Client: A tyrosine stands out on a helix of my target, in a site otherwise crowded with arginines. The target is a group II intron maturase-specific domain-containing protein from Pseudomonadota.

The target sequence is: MKPSKKSIRRMVEKIHAMTALRTVWQETTALVGKLNRTLRGWANYFQIGSVSRAYRAIDSYTATRLRRWLRNKYKLRRRRGGTYPSPHLYGYFGLVRLSARGGVAWRV

My starting minibinder is: MTKDEIYDKLFEIEDKLEDIQGELIMEGDESVDDATDILEKINELVENEDFSLLESIANQFESFKNRSEIYKDRISELLKEVEELIEEQ

This is the structural model for those sequences.
């Protein structure tokens, strides 16, 4: 059983809106908190295993949008401050990563 | 080109590819995997400062371009930008 196309569309649109460049006035931790609630809430809809392509794509889109948002918020170019590697996003900022669950149910 | 200039260009490419990725996700198009693979490779390049990955990225763009009728021109533009980075090395 796959996520509906309508559900996936709504998720992409929501992530896009939350990470729109006009929103960089928000604190980074507040934005990541909103992203995490949205990601976790969305993942509760679906059977494990049938969603791995969608999870991978949503994780990639979210991470890329967040990096773009961060670079704009802090007006950074490439350099250590502008790269935002995965440990920074998923570790330091605590961004949720749906695909890291290996297709098993979200535990918490 | 300086490393800063290369990364600025890669981030521009990343932004444009992410726009295509979002469209592919919303359409349920299986070629979203091509876009995702390339974005992951760009991130790997940036995280590791491994510019040898530019050739792999160009090859992945070429394959993606050949599979996409709808996005062929946009993907081709991005491929040219990667090829320019390779030449500037």
């Amino acid at each position: 059983m796959k996520p509906s196309k309508k559900s996936i569309r709504r998720m992409v649109e929501k992530i896009h809106a939350m990470t729109a460049l006009r929103t960089v006035w928000q604190e980074t931790t507040a934005l990541v908190g909103k992203l995490n609630r949205t990601l976790r809430g969305w993942a509760n809809y679906f059977q494990i295993g049938s969603v791995s392509r969608a999870y991978r794509a949503i994780d990639s889109y979210t991470a890329t949008r967040l990096r773009r948002w961060l670079r704009n918020k802090y007006k950074l170019r490439r350099r250590r401050g502008g790269t935002y590697p995965s440990p920074h996003l998923y570790g330091y900022f605590g961004l949720v990563r749906l695909s890291a669950r290996g297709g098993v149910a979200w535990r918490v | 080109m300086t490393k800063d200039e290369i990364y600025d260009k890669l981030f521009e490419i990343e932004d444009k590819l992410e726009d295509i990725q979002g469209e592919l996700i919303m359409e349920g198009d299986e070629s979203v995997d091509d876009a995702t693979d390339i974005l992951e490779k760009i991130n790997e390049l940036v995280e590791n400062e491994d510019f040898s990955l530019l050739e792999s990225i160009a090859n992945q763009f070429e394959s993606f371009k050949n599979r996409s009728e709808i996005y062929k021109d946009r993907i081709s533009e991005l491929l040219k930008e990667v090829e320019e980075l390779i030449e500037e090395q």

Consultant: That tyrosine is the target's Y61, and the binder meets the surrounding surface with two helices. All the structures and outcomes we discuss are computed, and none is measured. Each variant is compared with the reference, the best design so far.

Client: What does E27Y do to the binder?

Consultant: It is expected to hurt badly. E27, on the first helix, only grazes target K5, and the variant has no reliable placement. Losing a negative charge near a positive surface may matter, but so faint a contact hardly explains the drop.

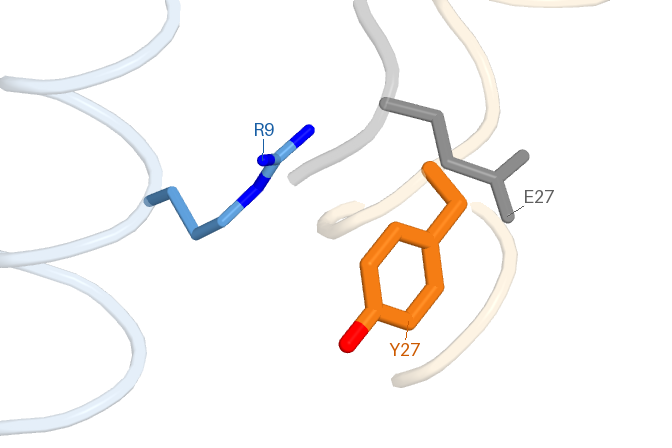
E27Y near target R9, with the old side chain gray, the new one orange and target residues blue. These views use one predicted model apiece and draw its polar contacts as dashes; the text follows the consensus of the predictions, so the two can differ.

Client: And F11Y/E40D/N43D?

Consultant: Computed binding falls sharply, and the binder's position becomes uncertain. In the reference, F11 lies against target R71 and R78, while on the second helix E40 forms a salt bridge with target R56 and N43 hydrogen-bonds to target R67. The added hydroxyl, shorter acid or new charge could each be responsible.

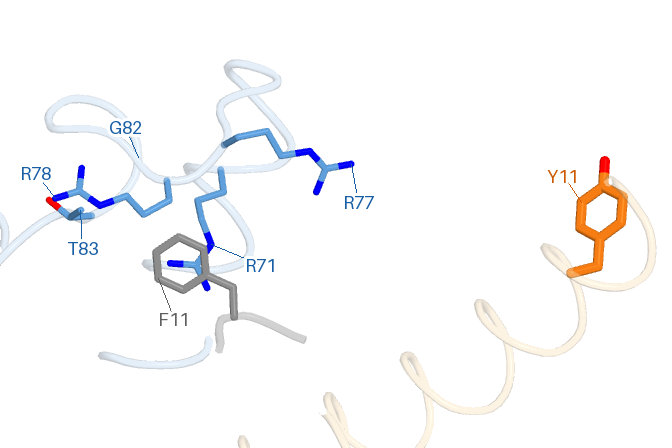
F11Y overlaid on the earlier pose, with target R71, R77, R78, G82 and T83.

Client: How about M26A/E40F/E47D?

Consultant: The modelled interaction gets much weaker, with no dependable pose. Alanine trims the side chain resting on target R9 and V12, phenylalanine cannot pair with target R56, and aspartate has less reach toward target P85 and S86. Their effects can't be separated.

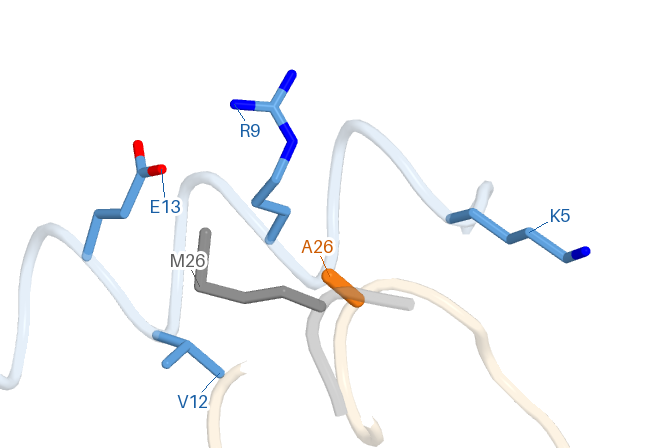
M26A beside target K5, R9, V12 and E13.

Client: What about V32L?

Consultant: Predicted binding is essentially unchanged. V32, on the second helix, brushes target R53 and A57. Leucine settles against A57 with no evident benefit, so valine stays.

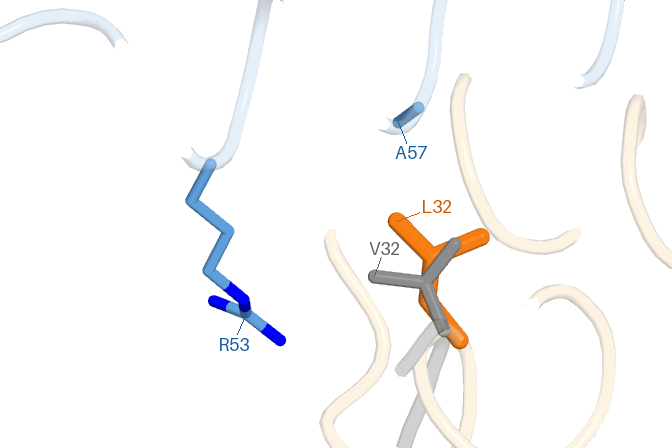
V32L with target R53 and A57.

Client: And L39N, further along that helix?

Consultant: That is expected to be a far weaker binder, and it finds no convincing placement. L39 only skims target S60 and T64, which explains little. Perhaps leucine helps hold the binder's helices together, a job that suits polar asparagine poorly.

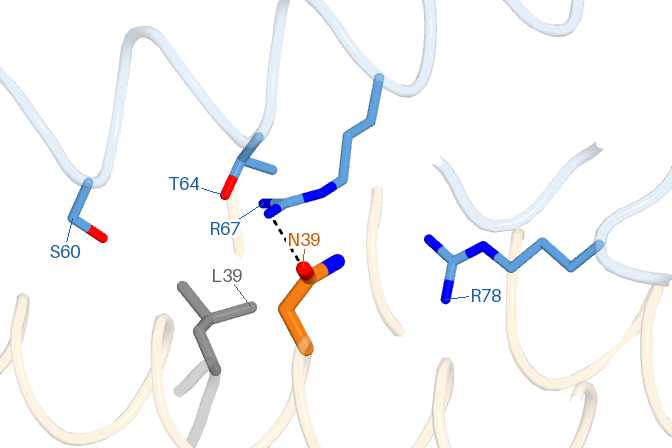
L39N with target S60, T64, R67 and R78.

Client: What happens with D19I/I25G/E47K?

Consultant: Computed binding goes down steeply, leaving the pose unresolved. Glycine removes the side chain nestled among target V12, A57 and Y61, and can loosen a helix. The binder also loses an acid near target R68 and reverses a charge beside target P85. Any of these could contribute.

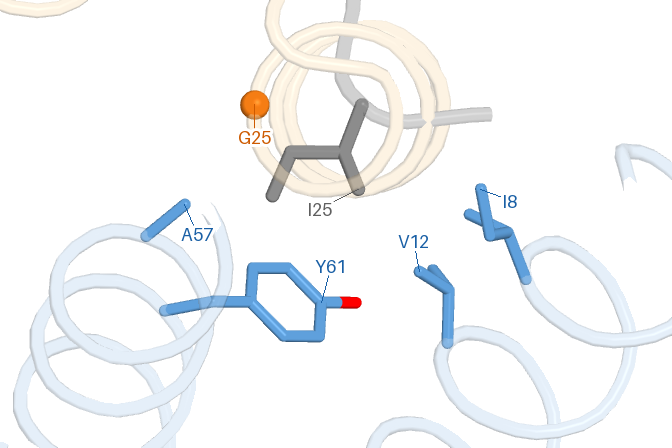
I25G with target I8, V12, A57 and Y61.

Client: And D8E/E14R/N43Q?

Consultant: Predicted binding is greatly improved, and this becomes the reference. Q43 trades asparagine's hydrogen bond with target R67 for packing there, and bonds to the backbone of target T83. R14 stays against target T64 but gives up glutamate's salt bridge with target R71, while E8 makes only glancing contacts.

Elsewhere, binder D4, E47 and E49 gain contacts with target R78 or R80, though E47 loses its bond to target S86. Longer side chains may engage the target's loop better, but no single substitution can take the credit.

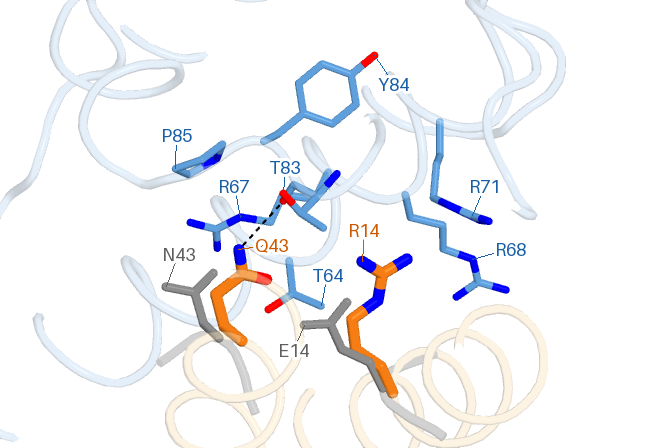
E14R and N43Q with target T64, R67, R68, R71, T83, Y84 and P85.

Client: On that reference, what does M26L do?

Consultant: It is expected to hurt. Leucine still meets target R9 and V12, and binder D4 and E8 even gain contacts with target R79 and R77, so the contacts don't explain the decline. Methionine's flexible, unbranched chain may simply fit better.

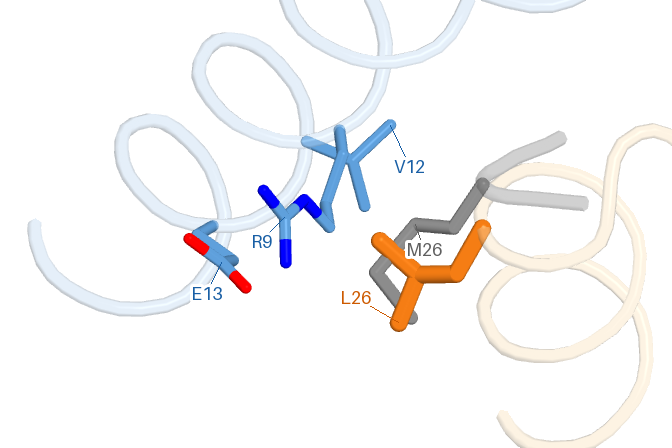
M26L with target R9, V12 and E13.

Client: And Q21K?

Consultant: The modelled interaction becomes far weaker, and no clear pose emerges. Q21, on the first helix, hydrogen-bonds to target S60 and leans on Y61. The site probably suits a neutral amide, which can both donate and accept hydrogen bonds, and lysine also brings positive charge toward an already positive surface.

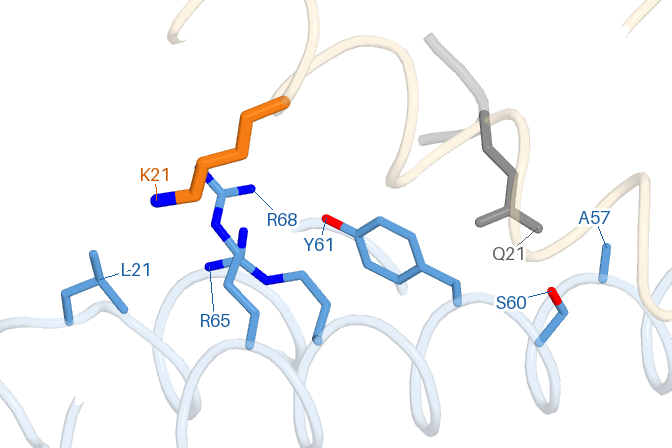
Q21K overlaid on the earlier pose, with target L21, A57, S60, Y61, R65 and R68.

Client: What about E47N?

Consultant: Computed binding stays about level, and the reference keeps E47. Asparagine still touches target P85, although the backbone hydrogen bond to target R80 disappears, as do contacts from binder Y7 and E49 to that arginine. A negative charge here seems dispensable.

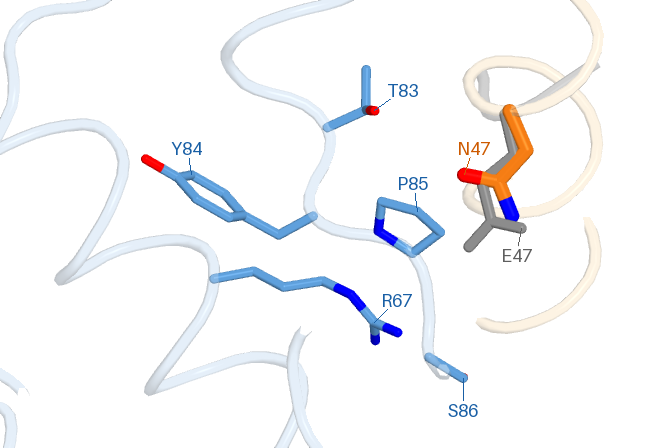
E47N with target R67, T83, Y84, P85 and S86.

Client: How does F11Y/Q21L/Q43E fare?

Consultant: It is expected to bind much more weakly, with no trustworthy placement. Tyrosine adds a hydroxyl near target R71, leucine cannot hydrogen-bond to target S60, and glutamate lacks the amide that can donate to the backbone of target T83. F11Y has now appeared in two poor variants, but never alone.

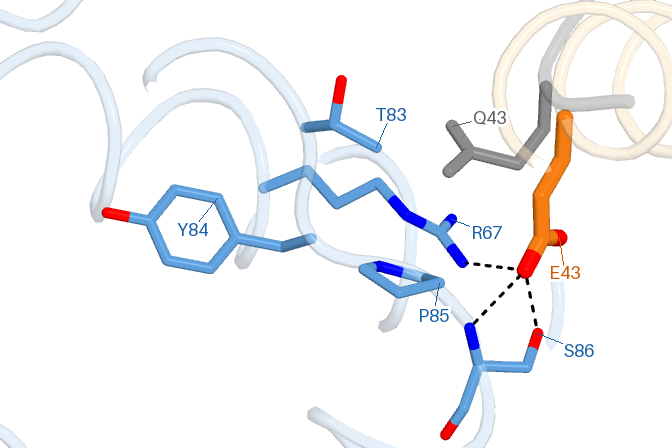
Q43E with target R67, T83, Y84, P85 and S86.

Client: And F11I by itself?

Consultant: Predicted binding is strongly reduced. Isoleucine still contacts target R71, and binder E47 gains bonds to target R67 and S86, so the contacts offer no explanation. A flat ring may lie against arginine better than a branched chain does.

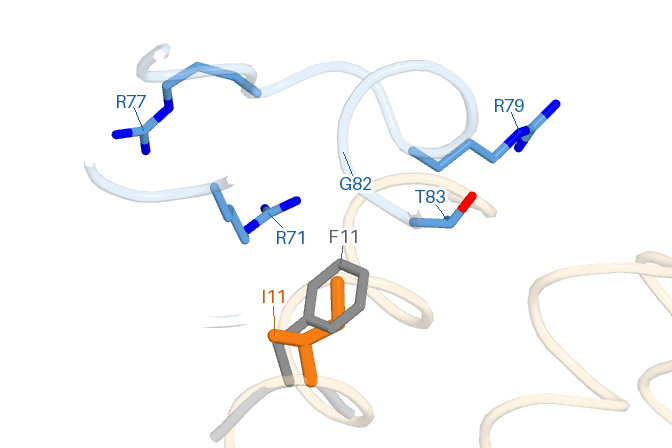
F11I with target R71, R77, R79, G82 and T83.

Client: What about R14L/M26W/V32M?

Consultant: Computed binding drops a long way, and the pose is uncertain. Leucine replaces a long polar side chain beside target T64, tryptophan brings bulk to target R9 and V12, and methionine lengthens a residue with little contact at target A57. Crowding at position 26 is plausible, but isn't isolated.

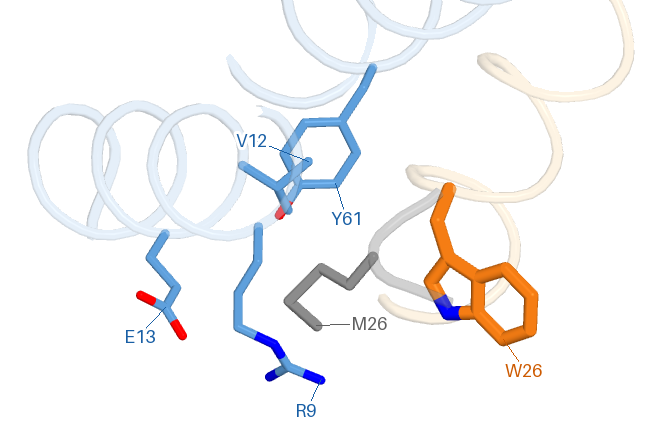
M26W overlaid on the earlier pose, with target R9, V12, E13 and Y61.

Client: And I25M/M26D/D37E?

Consultant: The modelled interaction is much weaker, and the binder sits differently. M25 leaves target V12, A57 and Y61 for target L21. D26 drifts near target K75, R77 and R78, and E37 has no lasting partner where D37 paired with target R56. An acid in the nonpolar patch may help displace the binder, though all three substitutions are suspects.

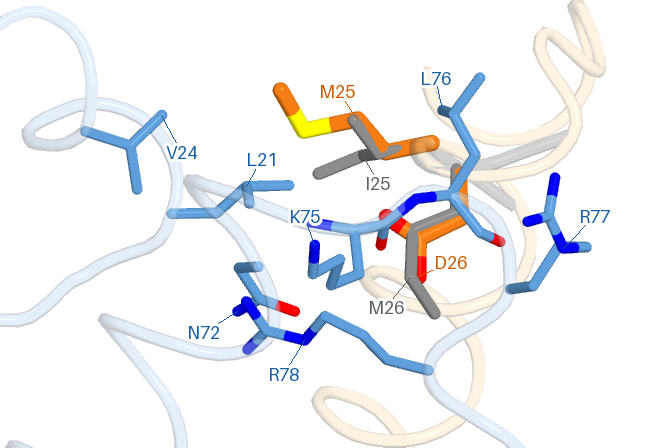
I25M and M26D, with the old binder overlaid on the new pose, near target L21, V24, N72, K75, L76, R77 and R78.

Client: What does I25L do?

Consultant: It is expected to help, and it joins the reference. Leucine keeps target V12 and A57 and contacts I8 in place of Y61. Binder E47 also gains a salt bridge with target R67 and a bond to the S86 backbone. Moving the branch outward may suit this nonpolar patch, and leucine favors helices.

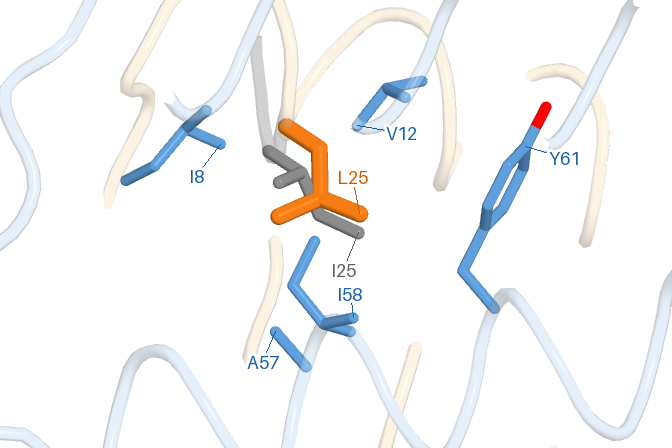
I25L with target I8, V12, A57, I58 and Y61.

Client: And V46L?

Consultant: Computed binding goes up, so this is carried forward too. Like valine, leucine rests on target T83 from the second helix, perhaps covering it more fully. Meanwhile, binder D4 and E8 let go of target R78, D4 bonds to the backbone of target R79, and binder K3 moves against R79 despite their like charges.

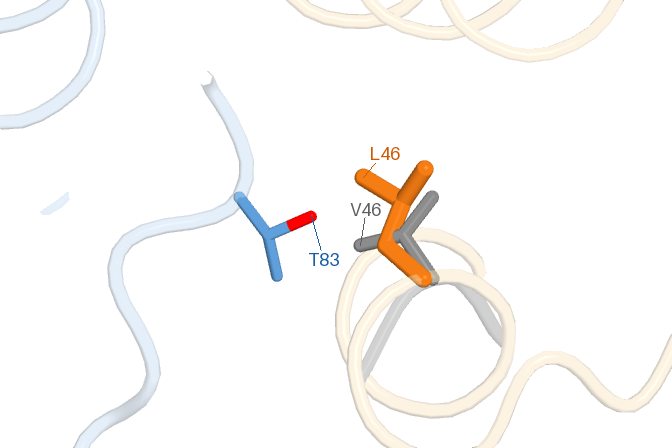
V46L beside target T83.

Client: What about K3R?

Consultant: Predicted binding is about the same, so K3 remains. Arginine likewise lies against target R79, preserving the meeting of positive charges. A new hydrogen bond from binder D15's backbone to target R68 brings no apparent gain.

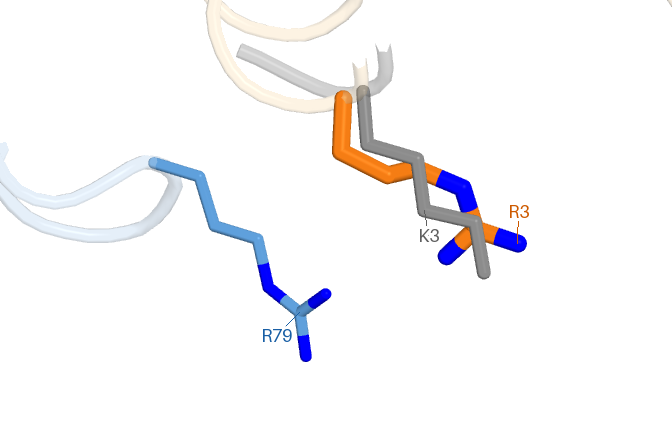
K3R beside target R79.

Client: Which design comes out best overall?

Consultant: The one carrying D8E/E14R/I25L/N43Q/V46L. It is expected to be a much stronger binder than the start, and its interface is predicted with confidence.

Its sequence is: MTKDEIYEKLFEIRDKLEDIQGELLMEGDESVDDATDILEKIQELLENEDFSLLESIANQFESFKNRSEIYKDRISELLKEVEELIEEQ

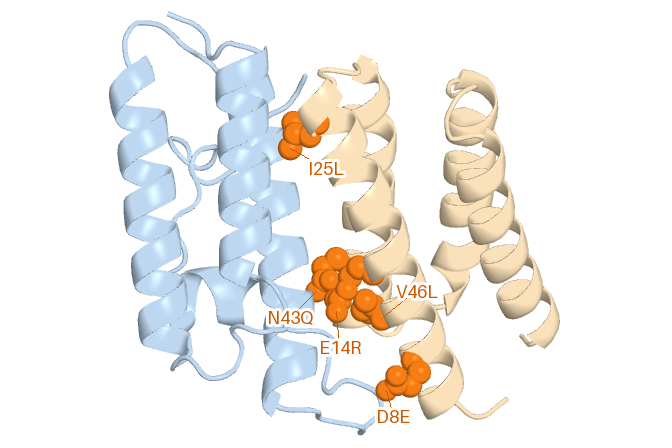
The final complex, with the target pale blue, the binder pale orange and the side chains that differ from the start as orange spheres.

Client: So what does this target want from a binder?

Consultant: The predictions favor acids facing its arginines, around a small nonpolar patch. Binder E8, D15, E18 and D19 pair with target R65, R68 or R71, while D33, D37 and E40 converge on target R56, and E49 meets target R79 and R80. Most of these pairings are not probed individually.

At the patch, they favor leucine at binder position 25, which in the final model touches target V12, A57 and Y61. Beside it belong methionine at 26 and glutamine at 21, the latter bonding to target S60.

Along the target's loop, they favor phenylalanine at 11 and leucine at 46. R14 and Q43, which arrive together with E8, end up hydrogen-bonding to that loop's backbone, so a positive residue can have a place here.

The substitutions to avoid, on these predictions, are F11I, Q21K, M26L, E27Y and L39N, the last two despite how little those positions touch the target. Positions 3, 32 and 47 tolerate the modest single changes tried, and extra contacts alone do not reliably mean stronger predicted binding.